Target, acylphosphatase: MKAVHIIVHGVVQGVGFRYFVWRRARAYNIHGWVRNRPDGTVEILAQGEEGMLNEFIKEVKIGPPAAHVTRVDIQESSPDFTLNDFEIRF

Starting design, an 88-residue minibinder: RQKKIEKIAFRIQKRIFEEIENRGLEKYEGKIESQIDSRIKAFLKNMSDEQLDKMDDSLVSSAAKMMLDAVLNGEILNPEEAVKKILG

Modelled complex:
């Protein structure tokens, strides 16, 4: 079990990014949450099996067709074992 | 109260995502995402704690479909009327 905290920069809000992330999290069995930050970035807390988490991160760097990802900041974090689903937060 | 609202909001959003897949509407995800947060917030803000407690899976599904349809049709829902329509 590995966990990461991700900040996605670019044209990433209002383009379906949170639904894209949720769809990918379901596909790779990633638990955590995604939200839009007031500064225009998308924040993700993601945890799962390391191989699947790495693939999830690759998808996040691409984003959905309407998005334009310019930078992705990734920091390792400690797993939160109370997270047993993937949520969209406000 | 705040955590209850957040959990119901997540359930509504999850159902909207499922409806998008079921209807083949993935190309509209950006338009839907840009409008749906405020509609969900307004809907839940207009509910009492008792009404929030009544939000089972059937009512969550009805709310999700109503809000998705409104976005797709370009309609603005009155939040108070939306609550009454869903809860009766």

The target site comprises a loop (Gly14, Val15, Gly16), a helix (Phe17, Arg18, Tyr19, Trp22, Arg23, Arg26), strand residue Asn36, and a C-terminal stretch including Asp85, Phe86, Ile88 and Phe90. The binder faces it with helices 1 and 2.

All structures and binding outcomes here are computed, not measured. Each candidate carries substitutions in the binder and is compared with its parent, the best design so far.

## Candidate 1

In helix 2, Glu29 touches target Tyr19 and forms a salt bridge with Arg23. Is Glu29→Val an upgrade?

Prediction: Yes, a large one, and it carries forward. Valine contacts target Gly16 and Tyr19, while binder Phe17 shifts from Arg23 toward Arg18 and Ile88. A compact nonpolar group probably suits the tyrosine ring better than a carboxylate.

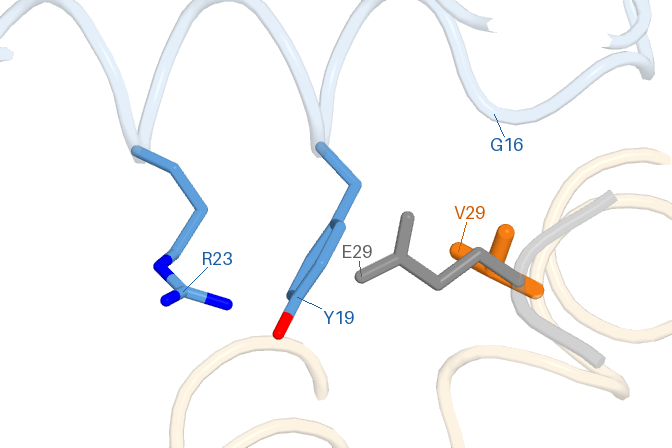
Glu29→Val beside target Gly16, Tyr19 and Arg23, with the old side chain gray, the new orange and target residues blue. Here and below, any dashes link polar atoms that lie close in one sampled model; the discussion ignores those that don't recur across predictions.

## Candidate 2

Glu33, in helix 2, hydrogen-bonds to the target backbone from Gly14 through Arg18 and pairs with Arg18's charge. True or false: Glu33→Met boosts affinity.

Prediction: False; affinity falls sharply, and no reliable bound arrangement emerges. Backbone NH groups at the start of a helix welcome an anion, which methionine cannot supply.

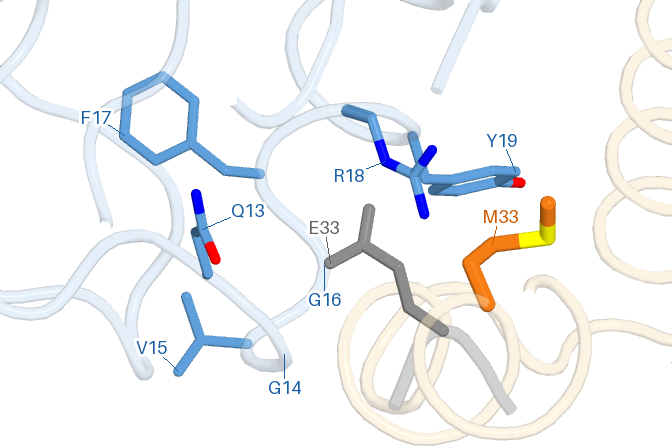
Glu33→Met, overlaid on the parent's pose, with target residues Gln13 through Tyr19.

## Candidate 3

Gly30, in helix 2, grazes the target's Gly14–Gly16 loop. Does Gly30→Arg make binding drop?

Prediction: No, it holds steady. Arginine reaches target Val15 and Ala66, but binder Glu33 loses its packing against Arg18, perhaps cancelling any gain. The parent stays.

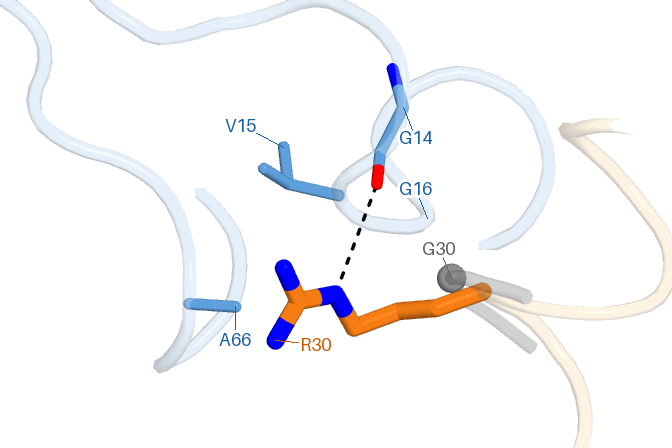
Gly30→Arg with target Gly14, Val15, Gly16 and Ala66.

## Candidate 4

Asn78, in a binder loop, has no consistent target contact. What does Asn78→Asp do to the complex's strength?

Prediction: Nothing notable. Aspartate also stays out of contact, so its charge probably has no partner to act on.

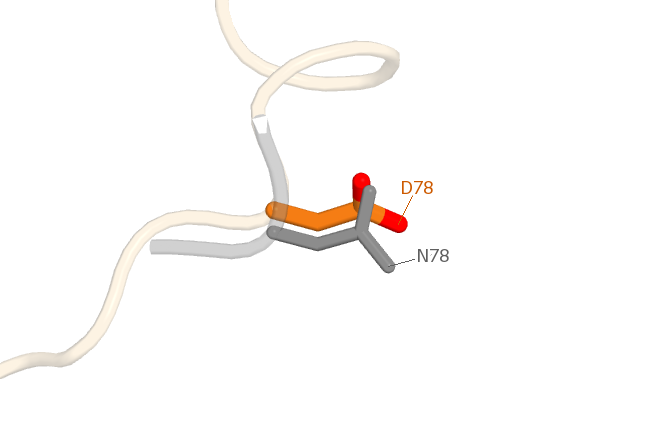
Asn78→Asp, with no target residue near enough to draw.

## Candidate 5

Back to Glu33, which holds the target's loop backbone and Arg18. Is Glu33→Phe an upgrade?

Prediction: No, a large downgrade, with no dependable pose. A phenyl ring presumably leaves the backbone donors unsatisfied and may crowd them.

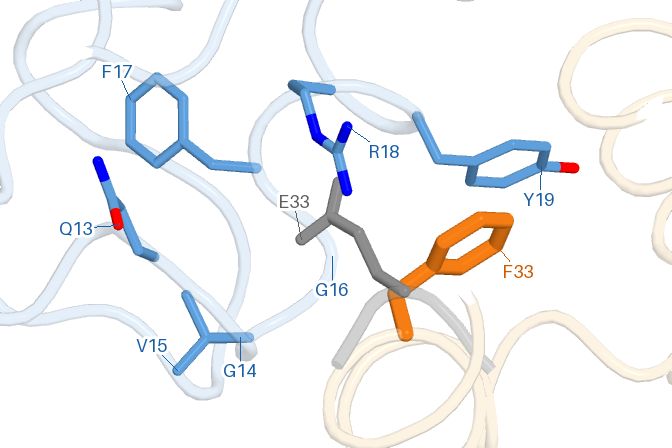
Glu33→Phe with target residues Gln13 through Tyr19.

## Candidate 6

Glu26, in helix 2, touches and hydrogen-bonds to target Tyr19 and forms a salt bridge with Arg23. True or false: Glu26→Asp boosts affinity.

Prediction: False; affinity stays level. Aspartate keeps these interactions, though binder Val29 and Glu33 lose some contacts nearby. Either acid apparently reaches, and the parent stays.

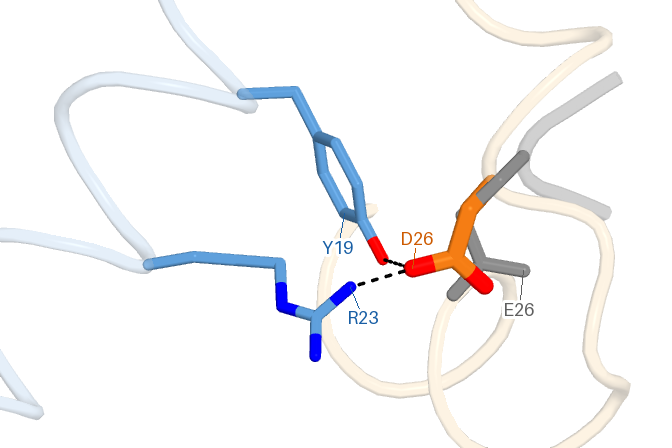
Glu26→Asp with target Tyr19 and Arg23.

## Candidate 7

Asp37, in helix 2, forms a salt bridge with target Arg18 and touches Phe90. Does Asp37→Asn make binding drop?

Prediction: Yes, it drops. Asparagine keeps Phe90 but offers Arg18 only a neutral hydrogen bond. Binder Gln13 gains contacts with both, while Glu21 loses its packing against target Arg23. With shape nearly unchanged, the missing charge is the likely cause.

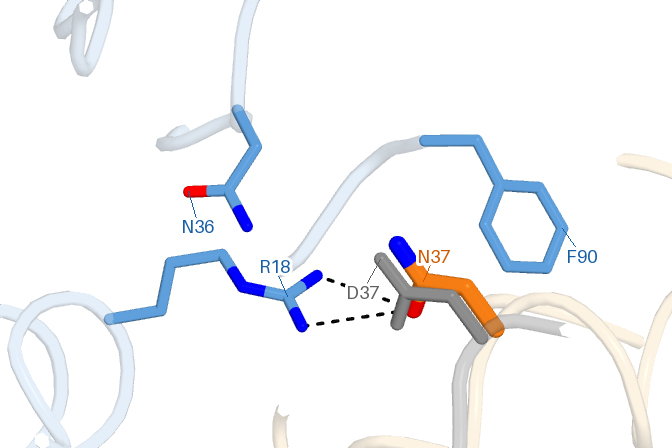
Asp37→Asn with target Arg18, Asn36 and Phe90.

## Candidate 8

Lys14, in helix 1, pairs with target Asp85, while Glu33 binds the target's loop backbone and Arg18. What do Lys14→Leu and Glu33→Leu together do to the complex?

Prediction: They weaken it greatly, leaving its arrangement uncertain. Given the earlier candidates, losing Glu33 could suffice, but neither substitution is tested alone.

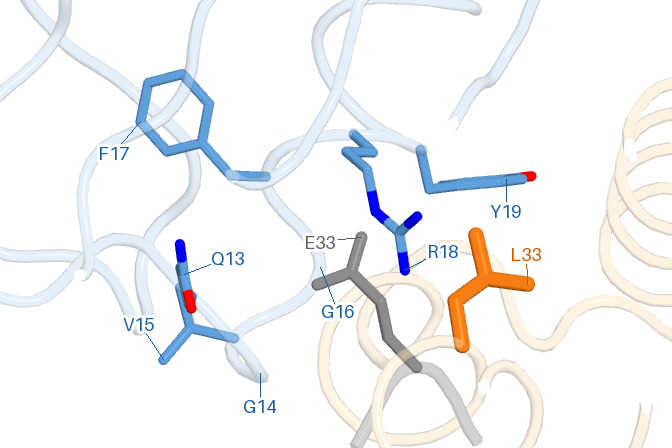
Glu33→Leu, overlaid on the parent's pose, with target residues Gln13 through Tyr19.

## Candidate 9

Glu18, in helix 1, rests against target Trp22. Is Glu18→Asp an upgrade?

Prediction: No, a large downgrade. Aspartate scarcely reaches the ring, and the salt bridges from binder Lys14 to Asp85 and Glu33 to Arg18 disappear. Shorter reach and aspartate's poorer helix propensity may both unsettle the interface.

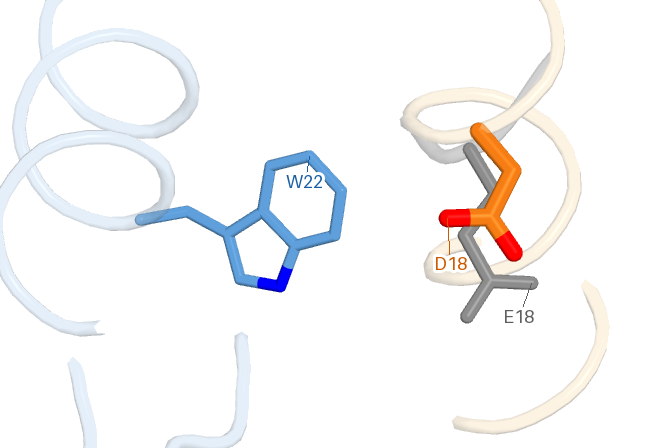
Glu18→Asp with target Trp22.

## Candidate 10

Lys7, in helix 1, makes no lasting target contact. True or false: Lys7→Glu boosts affinity.

Prediction: False; affinity goes down. Glutamate makes no lasting contact either, so the contacts leave this result unexplained.

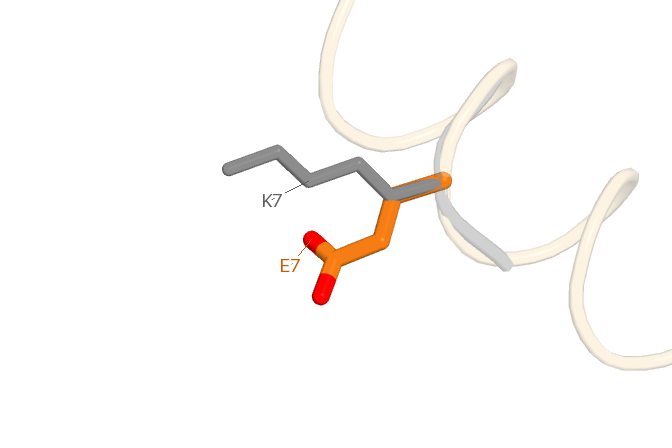
Lys7→Glu, with no target residue near enough to draw.

## Candidate 11

Gln13, in binder helix 1, lies against target Ile88. Does Gln13→Met make binding drop?

Prediction: No, it climbs, and this becomes the parent. Methionine contacts both Ile88 and Phe90, and its flexible nonpolar chain probably suits that hydrophobic patch better than an amide.

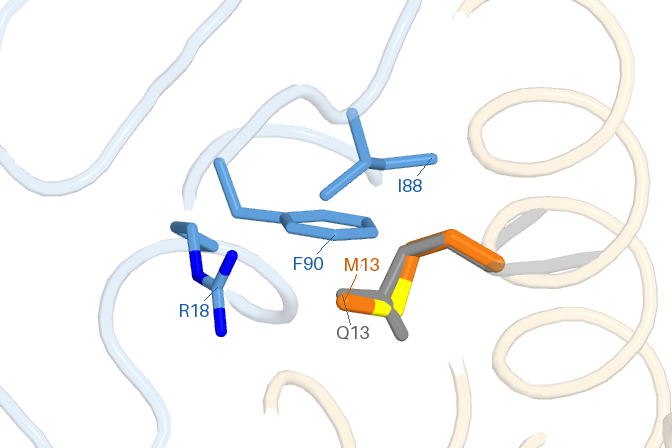
Gln13→Met with target Arg18, Ile88 and Phe90.

## Candidate 12

Gly30 still only brushes the target's Gly14–Gly16 loop. What does Gly30→Ala do to the complex?

Prediction: Nothing notable. Alanine touches target Val15, and binder Glu33 trades a backbone hydrogen bond at Val15 for one at Tyr19. As with arginine, there seems to be room here but little reward, so glycine stays.

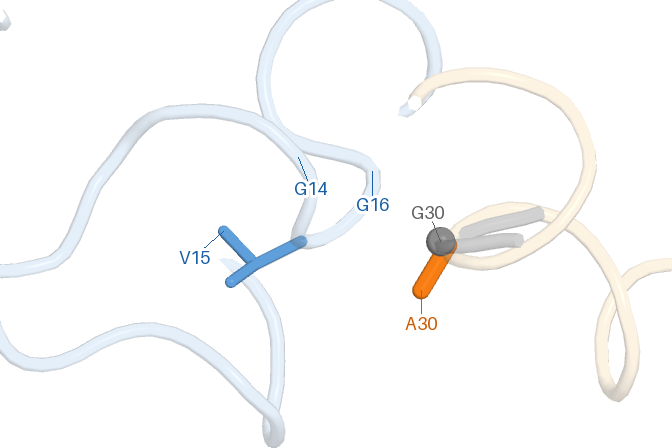
Gly30→Ala with target Gly14, Val15 and Gly16.

## Candidate 13

Phe10, in helix 1, leans on target Arg89. Is Phe10→Tyr an upgrade?

Prediction: No, a sideways move. Tyrosine keeps that contact, and its hydroxyl apparently adds nothing useful.

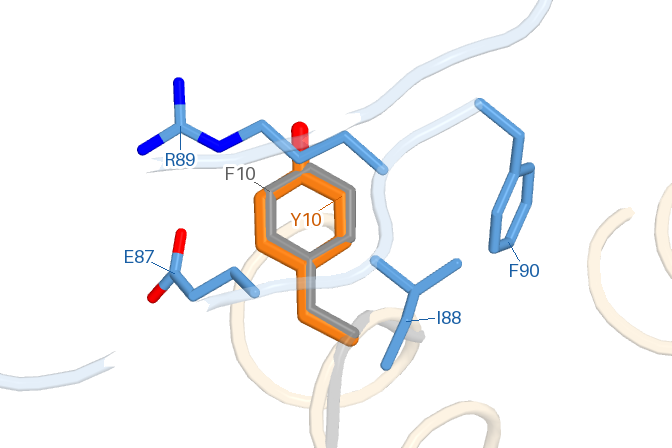
Phe10→Tyr with target Glu87, Ile88, Arg89 and Phe90.

## Candidate 14

Ile40, in helix 2, contacts target Phe90. True or false: Ile40→Thr boosts affinity.

Prediction: False; affinity stays level. Threonine still meets Phe90, suggesting that a large hydrophobe is optional here. Other contacts shuffle, including loss of binder Glu26's hydrogen bond to Tyr19. Isoleucine stays.

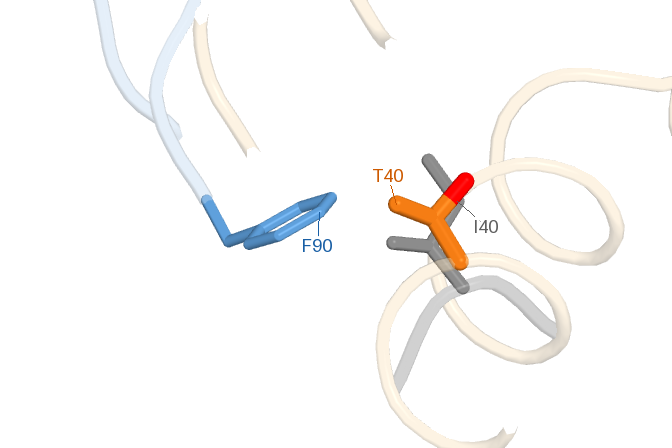
Ile40→Thr with target Phe90.

## Candidate 15

Glu33 hydrogen-bonds to the target backbone from Val15 through Arg18 and keeps its Arg18 salt bridge. Does Glu33→Trp make binding drop?

Prediction: Yes, steeply, and no trustworthy pose remains. Nonpolar replacements of different sizes fare alike, which points to the missing carboxylate as the shared problem.

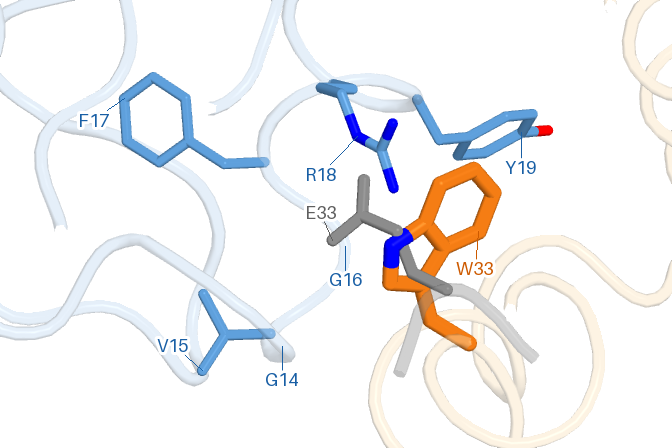
Glu33→Trp with target residues Gly14 through Tyr19.

## Candidate 16

Phe10 still rests on target Arg89. What does Phe10→Gly do to the complex?

Prediction: It strengthens it, and the substitution carries forward. Glycine only skims target Ile88 and Phe90. Binder Glu33 swaps its Val15 backbone bond for Tyr19 and loses packing against Arg18, while Ile40 leaves Phe90. Removing a bulky ring, which tyrosine retains, may let the helices settle better, though the contacts give no clear explanation.

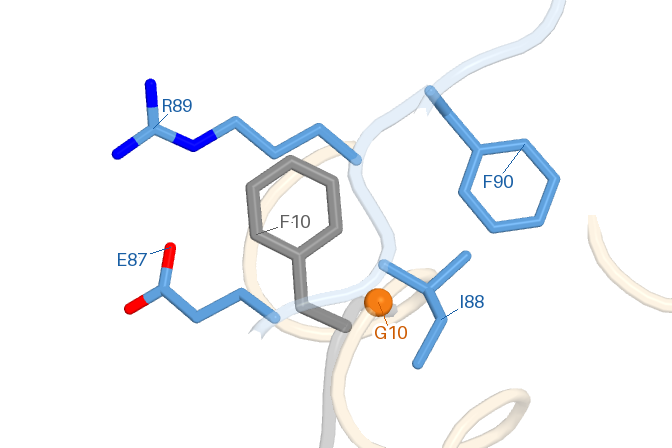
Phe10→Gly with target Glu87, Ile88, Arg89 and Phe90.

## Candidate 17

Lys41, in helix 2, touches target Phe90, while Met47, in a binder loop, has no regular target contact. Is Lys41→Leu with Met47→Ala an upgrade?

Prediction: Yes, an upgrade, and both are kept. Leucine retains the Phe90 contact, and alanine stays off the interface. Leucine plausibly suits the aromatic ring, but the two contributions cannot be separated.

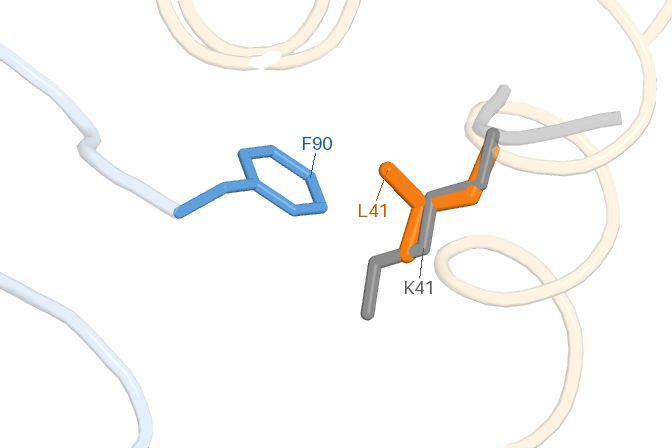
Lys41→Leu with target Phe90.

## What the target wants

The best design is candidate 17, which combines Phe10→Gly, Gln13→Met, Glu29→Val, Lys41→Leu and Met47→Ala and is predicted to bind far better than the start.

Final design: RQKKIEKIAGRIMKRIFEEIENRGLEKYVGKIESQIDSRILAFLKNASDEQLDKMDDSLVSSAAKMMLDAVLNGEILNPEEAVKKILG

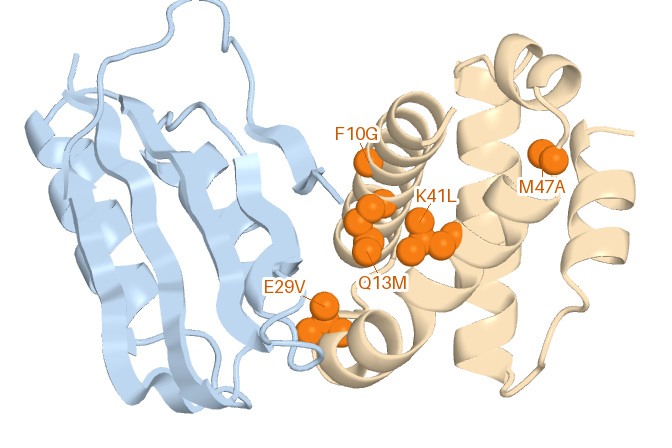
The final complex, target pale blue and binder pale orange, with side chains that differ from the start as orange spheres.

Above all, the predictions favor glutamate at binder position 33, facing the backbone where the target's loop enters its helix. They also favor aspartate at 37 for target Arg18 and full-length glutamate at 18 against Trp22. Either acid serves at 26, beside target Tyr19 and Arg23. The modelled interface also pairs binder Glu21 with Arg23 and Arg26, and Lys14 with Asp85.

Around these polar anchors, the predictions favor nonpolar side chains: valine at 29 against target Gly16 and Tyr19, and methionine at 13 against Ile88 and Phe90. Leucine at 41 is supported only together with alanine at 47. Binder Phe17, never varied, spans target Arg18, Tyr19, Trp22 and Ile88. Position 10 does better with glycine than with an aromatic ring, while 30, 40 and 78 tolerate the changes tried.

The predictions argue against placing a hydrophobe at 33, neutralizing Asp37, shortening Glu18 or reversing the charge of Lys7.